# A nanobody against a Rhizobium MurR/RpiR family transcriptional regulator

Target sequence: MDMIDIERSARPTTIKDLKGLVVSRTVVLPDQLKKVAQFAFERPEEMAFGTIKSISVSCGVAPQTVLRLAHAFGFNGFRDFKALFRAHLRNM

Starting nanobody, numbered sequentially along the chain: QVQLQESGGGLVQAGGSLRLSCAASGSLSSLYNMGWYRQAPGKQRELVAVILGSFTYYADSVKGRFTISRDNAKNTVYLQMDSLRPEDTAVYYCNAKHRDDDDLEYWGQGTQVTVSS

Structure prediction before any mutation:
Amino acid sequence: MDMIDIERSARPTTIKDLKGLVVSRTVVLPDQLKKVAQFAFERPEEMAFGTIKSISVSCGVAPQTVLRLAHAFGFNGFRDFKALFRAHLRNM
Amino acid sequence: QVQLQESGGGLVQAGGSLRLSCAASGSLSSLYNMGWYRQAPGKQRELVAVILGSFTYYADSVKGRFTISRDNAKNTVYLQMDSLRPEDTAVYYCNAKHRDDDDLEYWGQGTQVTVSS
């Protein structure tokens, strides 16, 4: 049986990495997830220091949609996803 | 449960200084980050500053003028506000996030800061 050995490199670590995944269509986001992604790229501090509830209200989506975005980018949960945004703010 | 109480607000002339304090009590071991938000009349609440361990973050509008700090022995977070401007006029709220629950956060009642020109 022939299988392509697909080895993912490191998990995304920067906002640039996230944007690259979307642009390359490596990650394809449904409309509701696009709303959260756009908010995340425009307001990284709200992602870094907000809650699932506060972000979902700001984006006009269900709280589950915020978590689904984290999963779509390959994170196990929101805690690890928000850490990317904190790291971004530290490097500014 | 965590309780946050702000103090130190007031009326000050432009160019002046104030120091806000936020005393935390209750189950403090569960806290992750603490910070300050502000809300001016007719505007959305906005993030001002955050402290998480040794890491600090400031909104661009206050960077270089405001300093957040923490005294762990007193369980108190401070916001030193220097070179105050009329646009800094707002109710300032202390906030703390729970370490393990992404939906749980705590707010103080707020303290008014008014900067006259």

All structures and binding effects were computed, not measured.

## The acidic stretch of CDR3

In round 1, the binder with D100W was predicted to be a weaker hit than the starting design, which remained the reference. D100 had formed a salt bridge with target R79, and the variant could not be placed reliably. Trading a small, charged partner for a bulky, neutral ring was the likely cost.

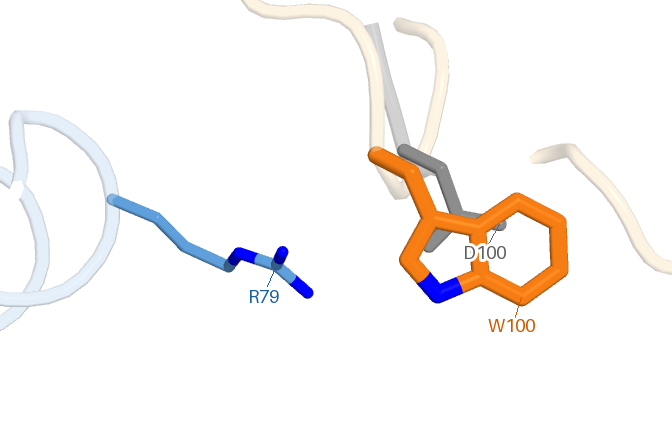
D100W near target R79, with the old side chain in gray, the new one in orange and target residues in blue. Throughout, dashed lines are the polar contacts of just the one model drawn; only those that persist from model to model count as bonds in the text.

In round 2, the D103E change increased the binder's predicted affinity and gave a new reference. D103 had only grazed target T51, I52 and K53. Glutamate, longer by a methylene, lay against T51 and I52 and hydrogen-bonded to the I52 backbone, so extra reach probably helped. Elsewhere, binder D102 gained salt bridges with target K82 and R86, and binder Y37 a hydrogen bond to the target F49 backbone. Binder F55 lost its packing on F49, and binder K97 its packing on target G50 and T51.

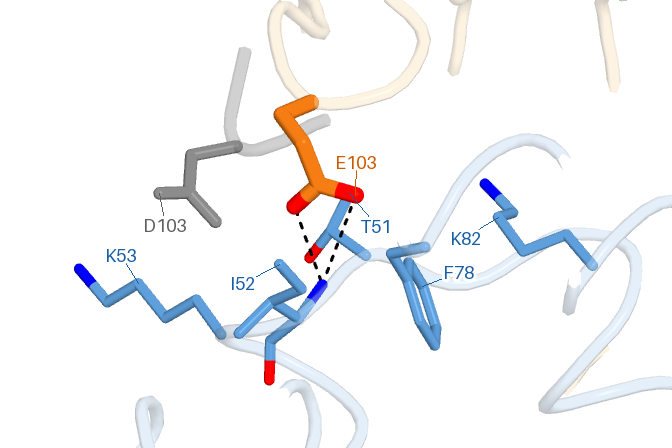
D103E with target T51, I52, K53, F78 and K82.

Round 3 tried E103Q, and predicted binding deteriorated sharply versus the reference. No dependable pose emerged. Glutamine has about the same length as glutamate but no charge, which suggested that the grip on target T51 and I52 needed more than reach alone.

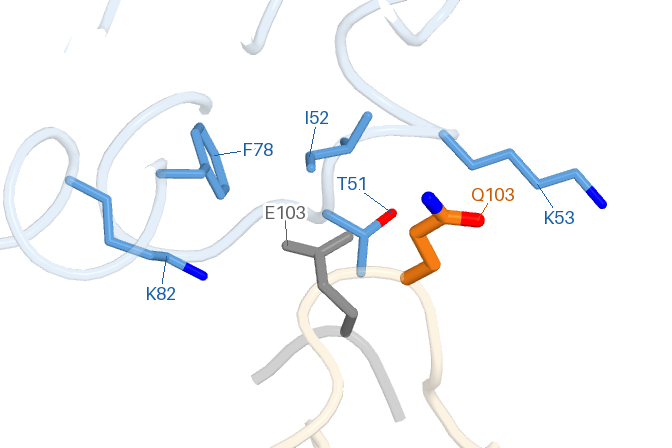
E103Q with target T51, I52, K53, F78 and K82.

The binder with D102N, in round 4, was a far weaker predicted hit than the reference. Its placement was uncertain, but a neutral amide could not have kept the salt bridges from D102 to target K82 and R86. At this stage the loop appeared to depend on them.

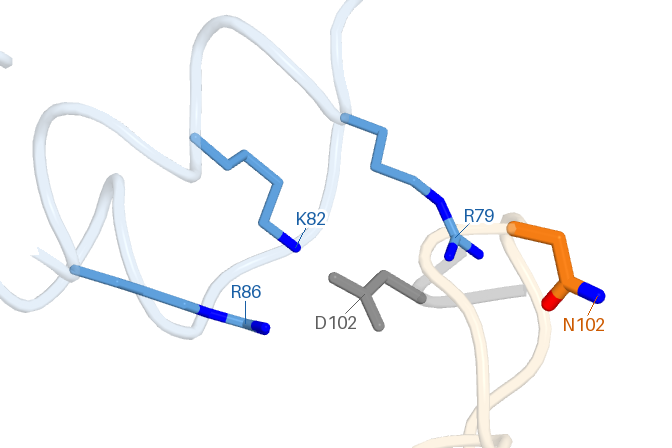
D102N laid onto the earlier design's pose, with target R79, K82 and R86.

In round 5, the E105I change greatly decreased the computed affinity. E105 had rested against target T51, and the variant had no trustworthy pose. That modest contact did not explain so large a loss.

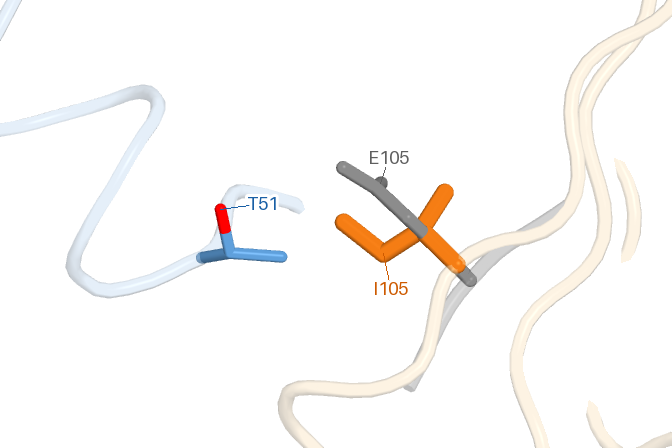
E105I laid onto the earlier design's pose, beside target T51.

## CDR2 and CDR3

Round 6 tried Y57F+E103D, and modelled binding deteriorated versus the reference. In CDR2, Y57 had lain against target E45, F49 and L89, and phenylalanine kept its ring while dropping the hydroxyl. E103D restored the shorter acid that had barely reached target I52. The pose was unreliable. Round 2 suggested that the reversion contributed, but the effect of Y57F could not be separated out.

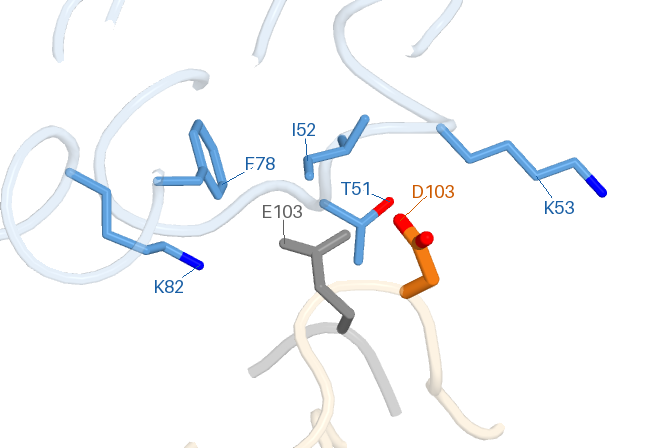
The E103D mutation with target T51, I52, K53, F78 and K82.

In round 7, the binder with L52K+D100M was predicted to be a much weaker hit, and it could not be positioned with confidence. Binder L52 had only brushed target R90, while D100 by now hydrogen-bonded to target R79 through the backbone. A lysine near one arginine and the loss of an acid near another may both have been unfavorable, but neither mutation was tested alone.

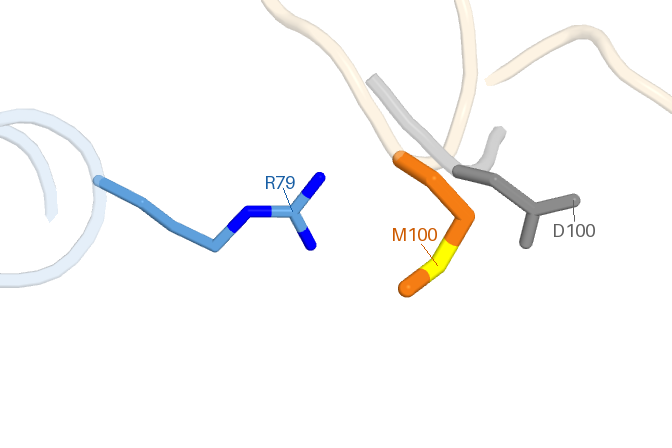
The D100M mutation laid onto the earlier design's pose, beside target R79.

The R99Y change in round 8 greatly decreased predicted affinity. Binder R99, in CDR3, had made only glancing contact with target R79, and the tyrosine variant found no convincing pose. The contacts did not account for this result, though a change in the loop's shape was possible.

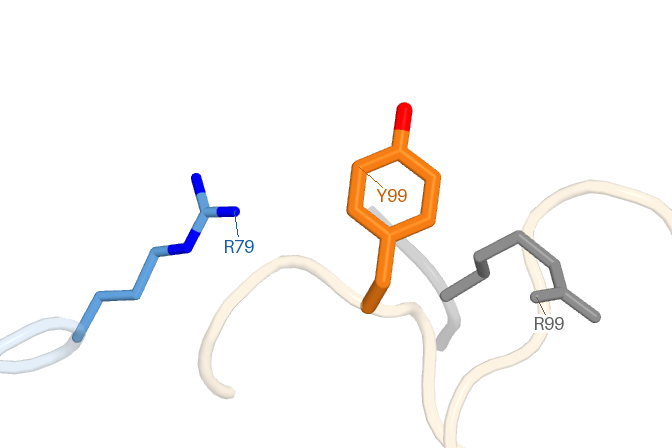
R99Y beside target R79.

Round 9 tried F55G, and computed binding fell below that of the reference. The F55 ring in CDR2 had covered target L89 and R90, and the variant's pose was unclear. Glycine removes the side chain and makes the backbone more flexible, either of which could have loosened this contact.

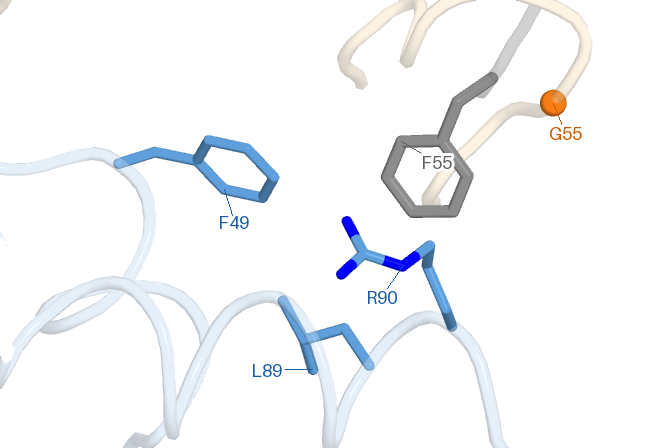
F55G with target F49, L89 and R90.

In round 10, the binder with L52F was a stronger predicted hit and became the reference. Where leucine had scarcely reached target R90, phenylalanine packed against both R90 and target F49, although nearby binder F55 lost its contact with target L89. The larger, flat ring probably filled the space better, since it can lie against both another aromatic ring and an arginine side chain.

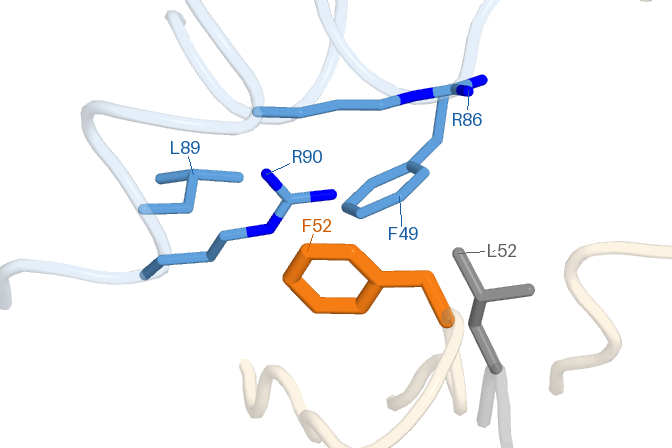
L52F with target F49, R86, L89 and R90.

In round 11, the D102L change sharply decreased the expected affinity and left no reliable pose. Like asparagine before it, leucine could not form salt bridges with target K82 and R86. This again suggested that the charge mattered with the surrounding residues as they then stood.

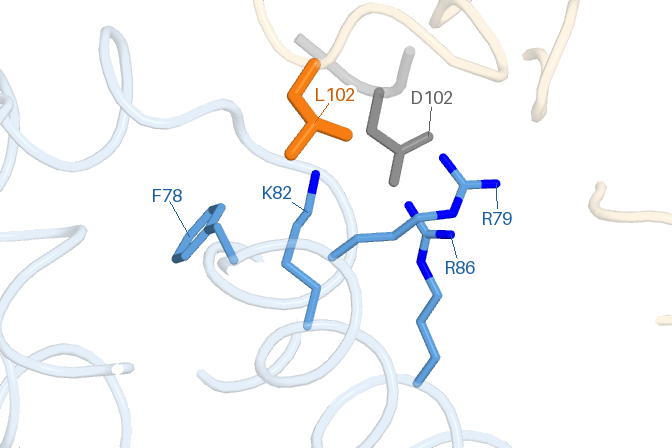
D102L laid onto the earlier design's pose, with target F78, R79, K82 and R86.

## CDR1 and target R86

Round 12 tried N33D, and predicted binding improved over the reference, so the mutation was carried forward. N33 had been at the edge of contact with target R86, and aspartate, nearly the same shape but negative, formed a salt bridge with it. Binder D102 gave up its own bridge to R86 and instead packed against and paired with target R79. Binder F52 also reached target L89. The gain plausibly came from giving each of these arginines its own acidic partner.

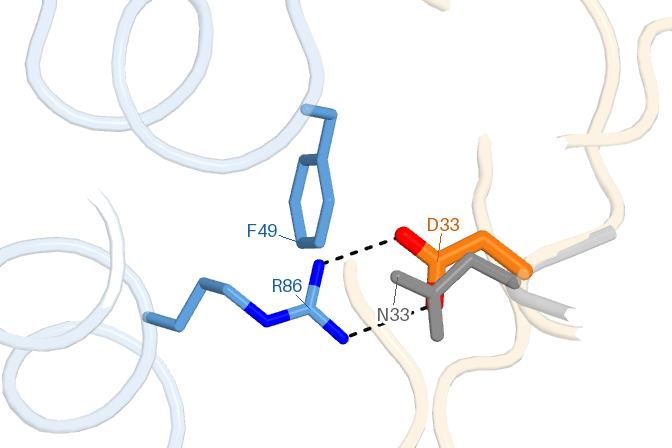
N33D with target F49 and R86.

The binder with D33Q, in round 13, was predicted to be a far weaker hit than the reference. Glutamine replaced the salt bridge to target R86 with a hydrogen bond, and it also packed on target F49 and hydrogen-bonded to its backbone. Binder F55 regained F49, while binder F52 lost its packing on target L89 and binder D102 its packing on target R79. Both amides tried at position 33 thus fared worse than the acid, suggesting that charge counted for more than added neutral contacts.

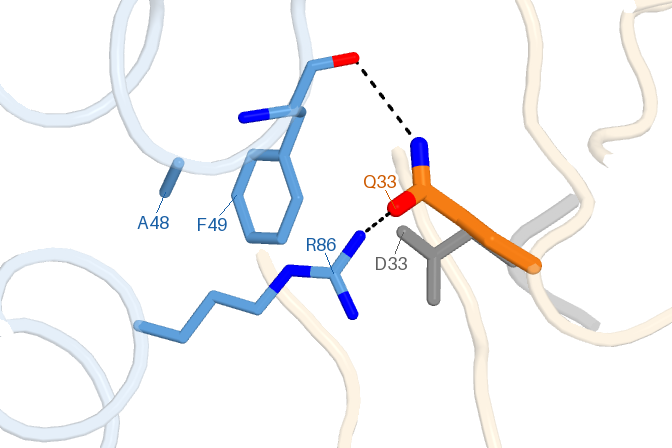
D33Q with target A48, F49 and R86.

## Along the CDR2, CDR3 and CDR1 contacts

In round 14, the Y57R change greatly decreased modelled affinity, and the variant could not be placed dependably. Y57 had packed against target E45, F49 and L89. Arginine might in principle have paired with E45, but a flexible, charged chain was probably a poor substitute for a ring over F49 and L89.

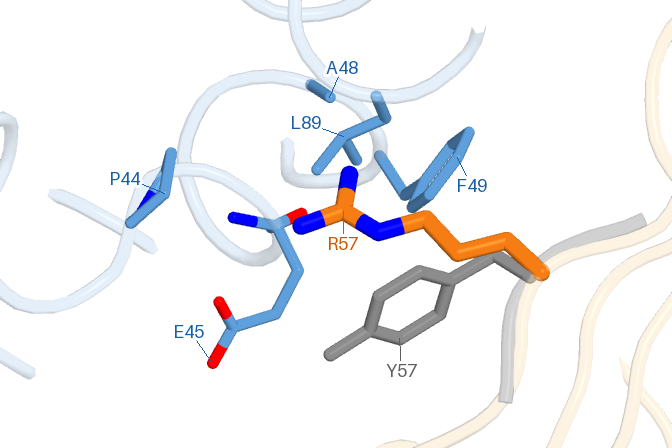
Y57R laid onto the earlier design's pose, with target P44, E45, A48, F49 and L89.

Round 15 tried D102L+E103W, and predicted binding improved, making this the reference. D102 had lain against target R79 and K82, with a salt bridge to R79. L102 instead packed on target I52, F78 and R79 and made a backbone-to-backbone hydrogen bond with I52. At position 103, tryptophan gave up glutamate's contact with target T51 and its hydrogen bond to the I52 backbone, and packed on I52 and target P63. Binder Y32 regained the packing and hydrogen bond with target R86 seen at the start, and binder K97 again touched target G50.

The loop seemed to have exchanged a charged grip for a hydrophobic one. D102L alone had been predicted to bind much more weakly in round 11, but that design lacked both W103 and D33. Leucine may have needed the neighboring ring, the new partner for R86, or both, so neither mutation could take the credit alone.

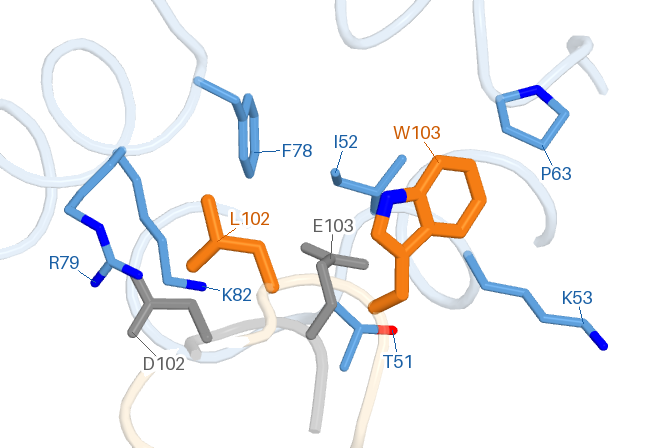
D102L+E103W with target T51, I52, K53, P63, F78, R79 and K82.

In round 16, the binder with Y32F was predicted to be a comparable hit to the reference, which was kept. Phenylalanine preserved the packing on target R86 but lost the hydrogen bond to it. The hydroxyl apparently added little, perhaps because binder D33 already supplied a charged partner for that arginine.

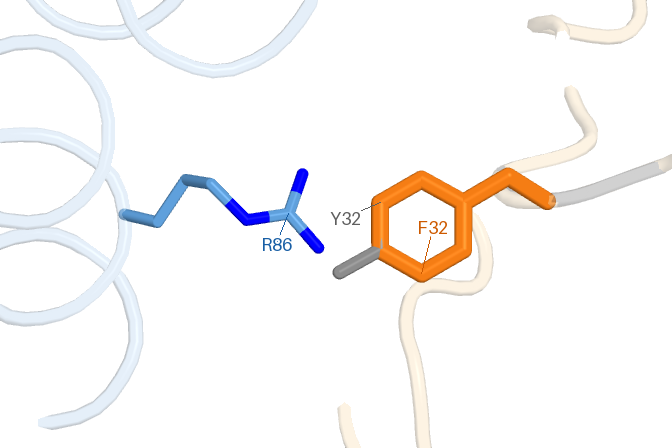
Y32F beside target R86.

## The resulting design

The best design overall came from round 15 and differed from the start by N33D+L52F+D102L+D103W. It was predicted to bind far better than the starting nanobody, with a confidently modelled interface.

Final sequence: QVQLQESGGGLVQAGGSLRLSCAASGSLSSLYDMGWYRQAPGKQRELVAVIFGSFTYYADSVKGRFTISRDNAKNTVYLQMDSLRPEDTAVYYCNAKHRDDLWLEYWGQGTQVTVSS

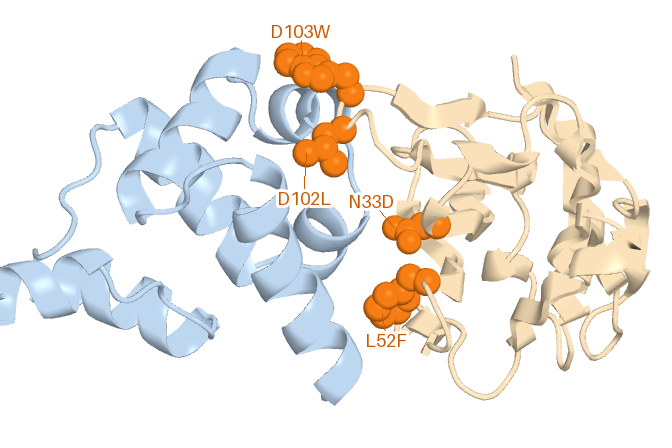
The whole final complex, with the target in pale blue, the binder in pale orange and side chains that differ from the start as orange spheres.

## What the target wanted from a binder

The predictions favored aromatic rings from CDR2 over target F49, L89 and R90, supplied by binder F52, F55 and Y57. Beside target R86, they favored an acid at binder position 33, while tyrosine and phenylalanine served about equally at position 32. Binder L47 on target E45, V50 on F49 and K97 along F49 to T51 completed this surface but were never varied.

In CDR3, the predictions favored L102 and W103 together against target I52, P63, F78 and R79, a pairing tested only with D33 present. Without that pair, acids did best, with aspartate at 102 and glutamate at 103. Binder R99, D100 and E105 were best left as they were, despite their modest final contacts with target R79 and T51.

The predictions argued against amides at binder position 33, against replacing the ring at 55 with glycine or at 57 with arginine, and against neutralizing the CDR3 acids one at a time.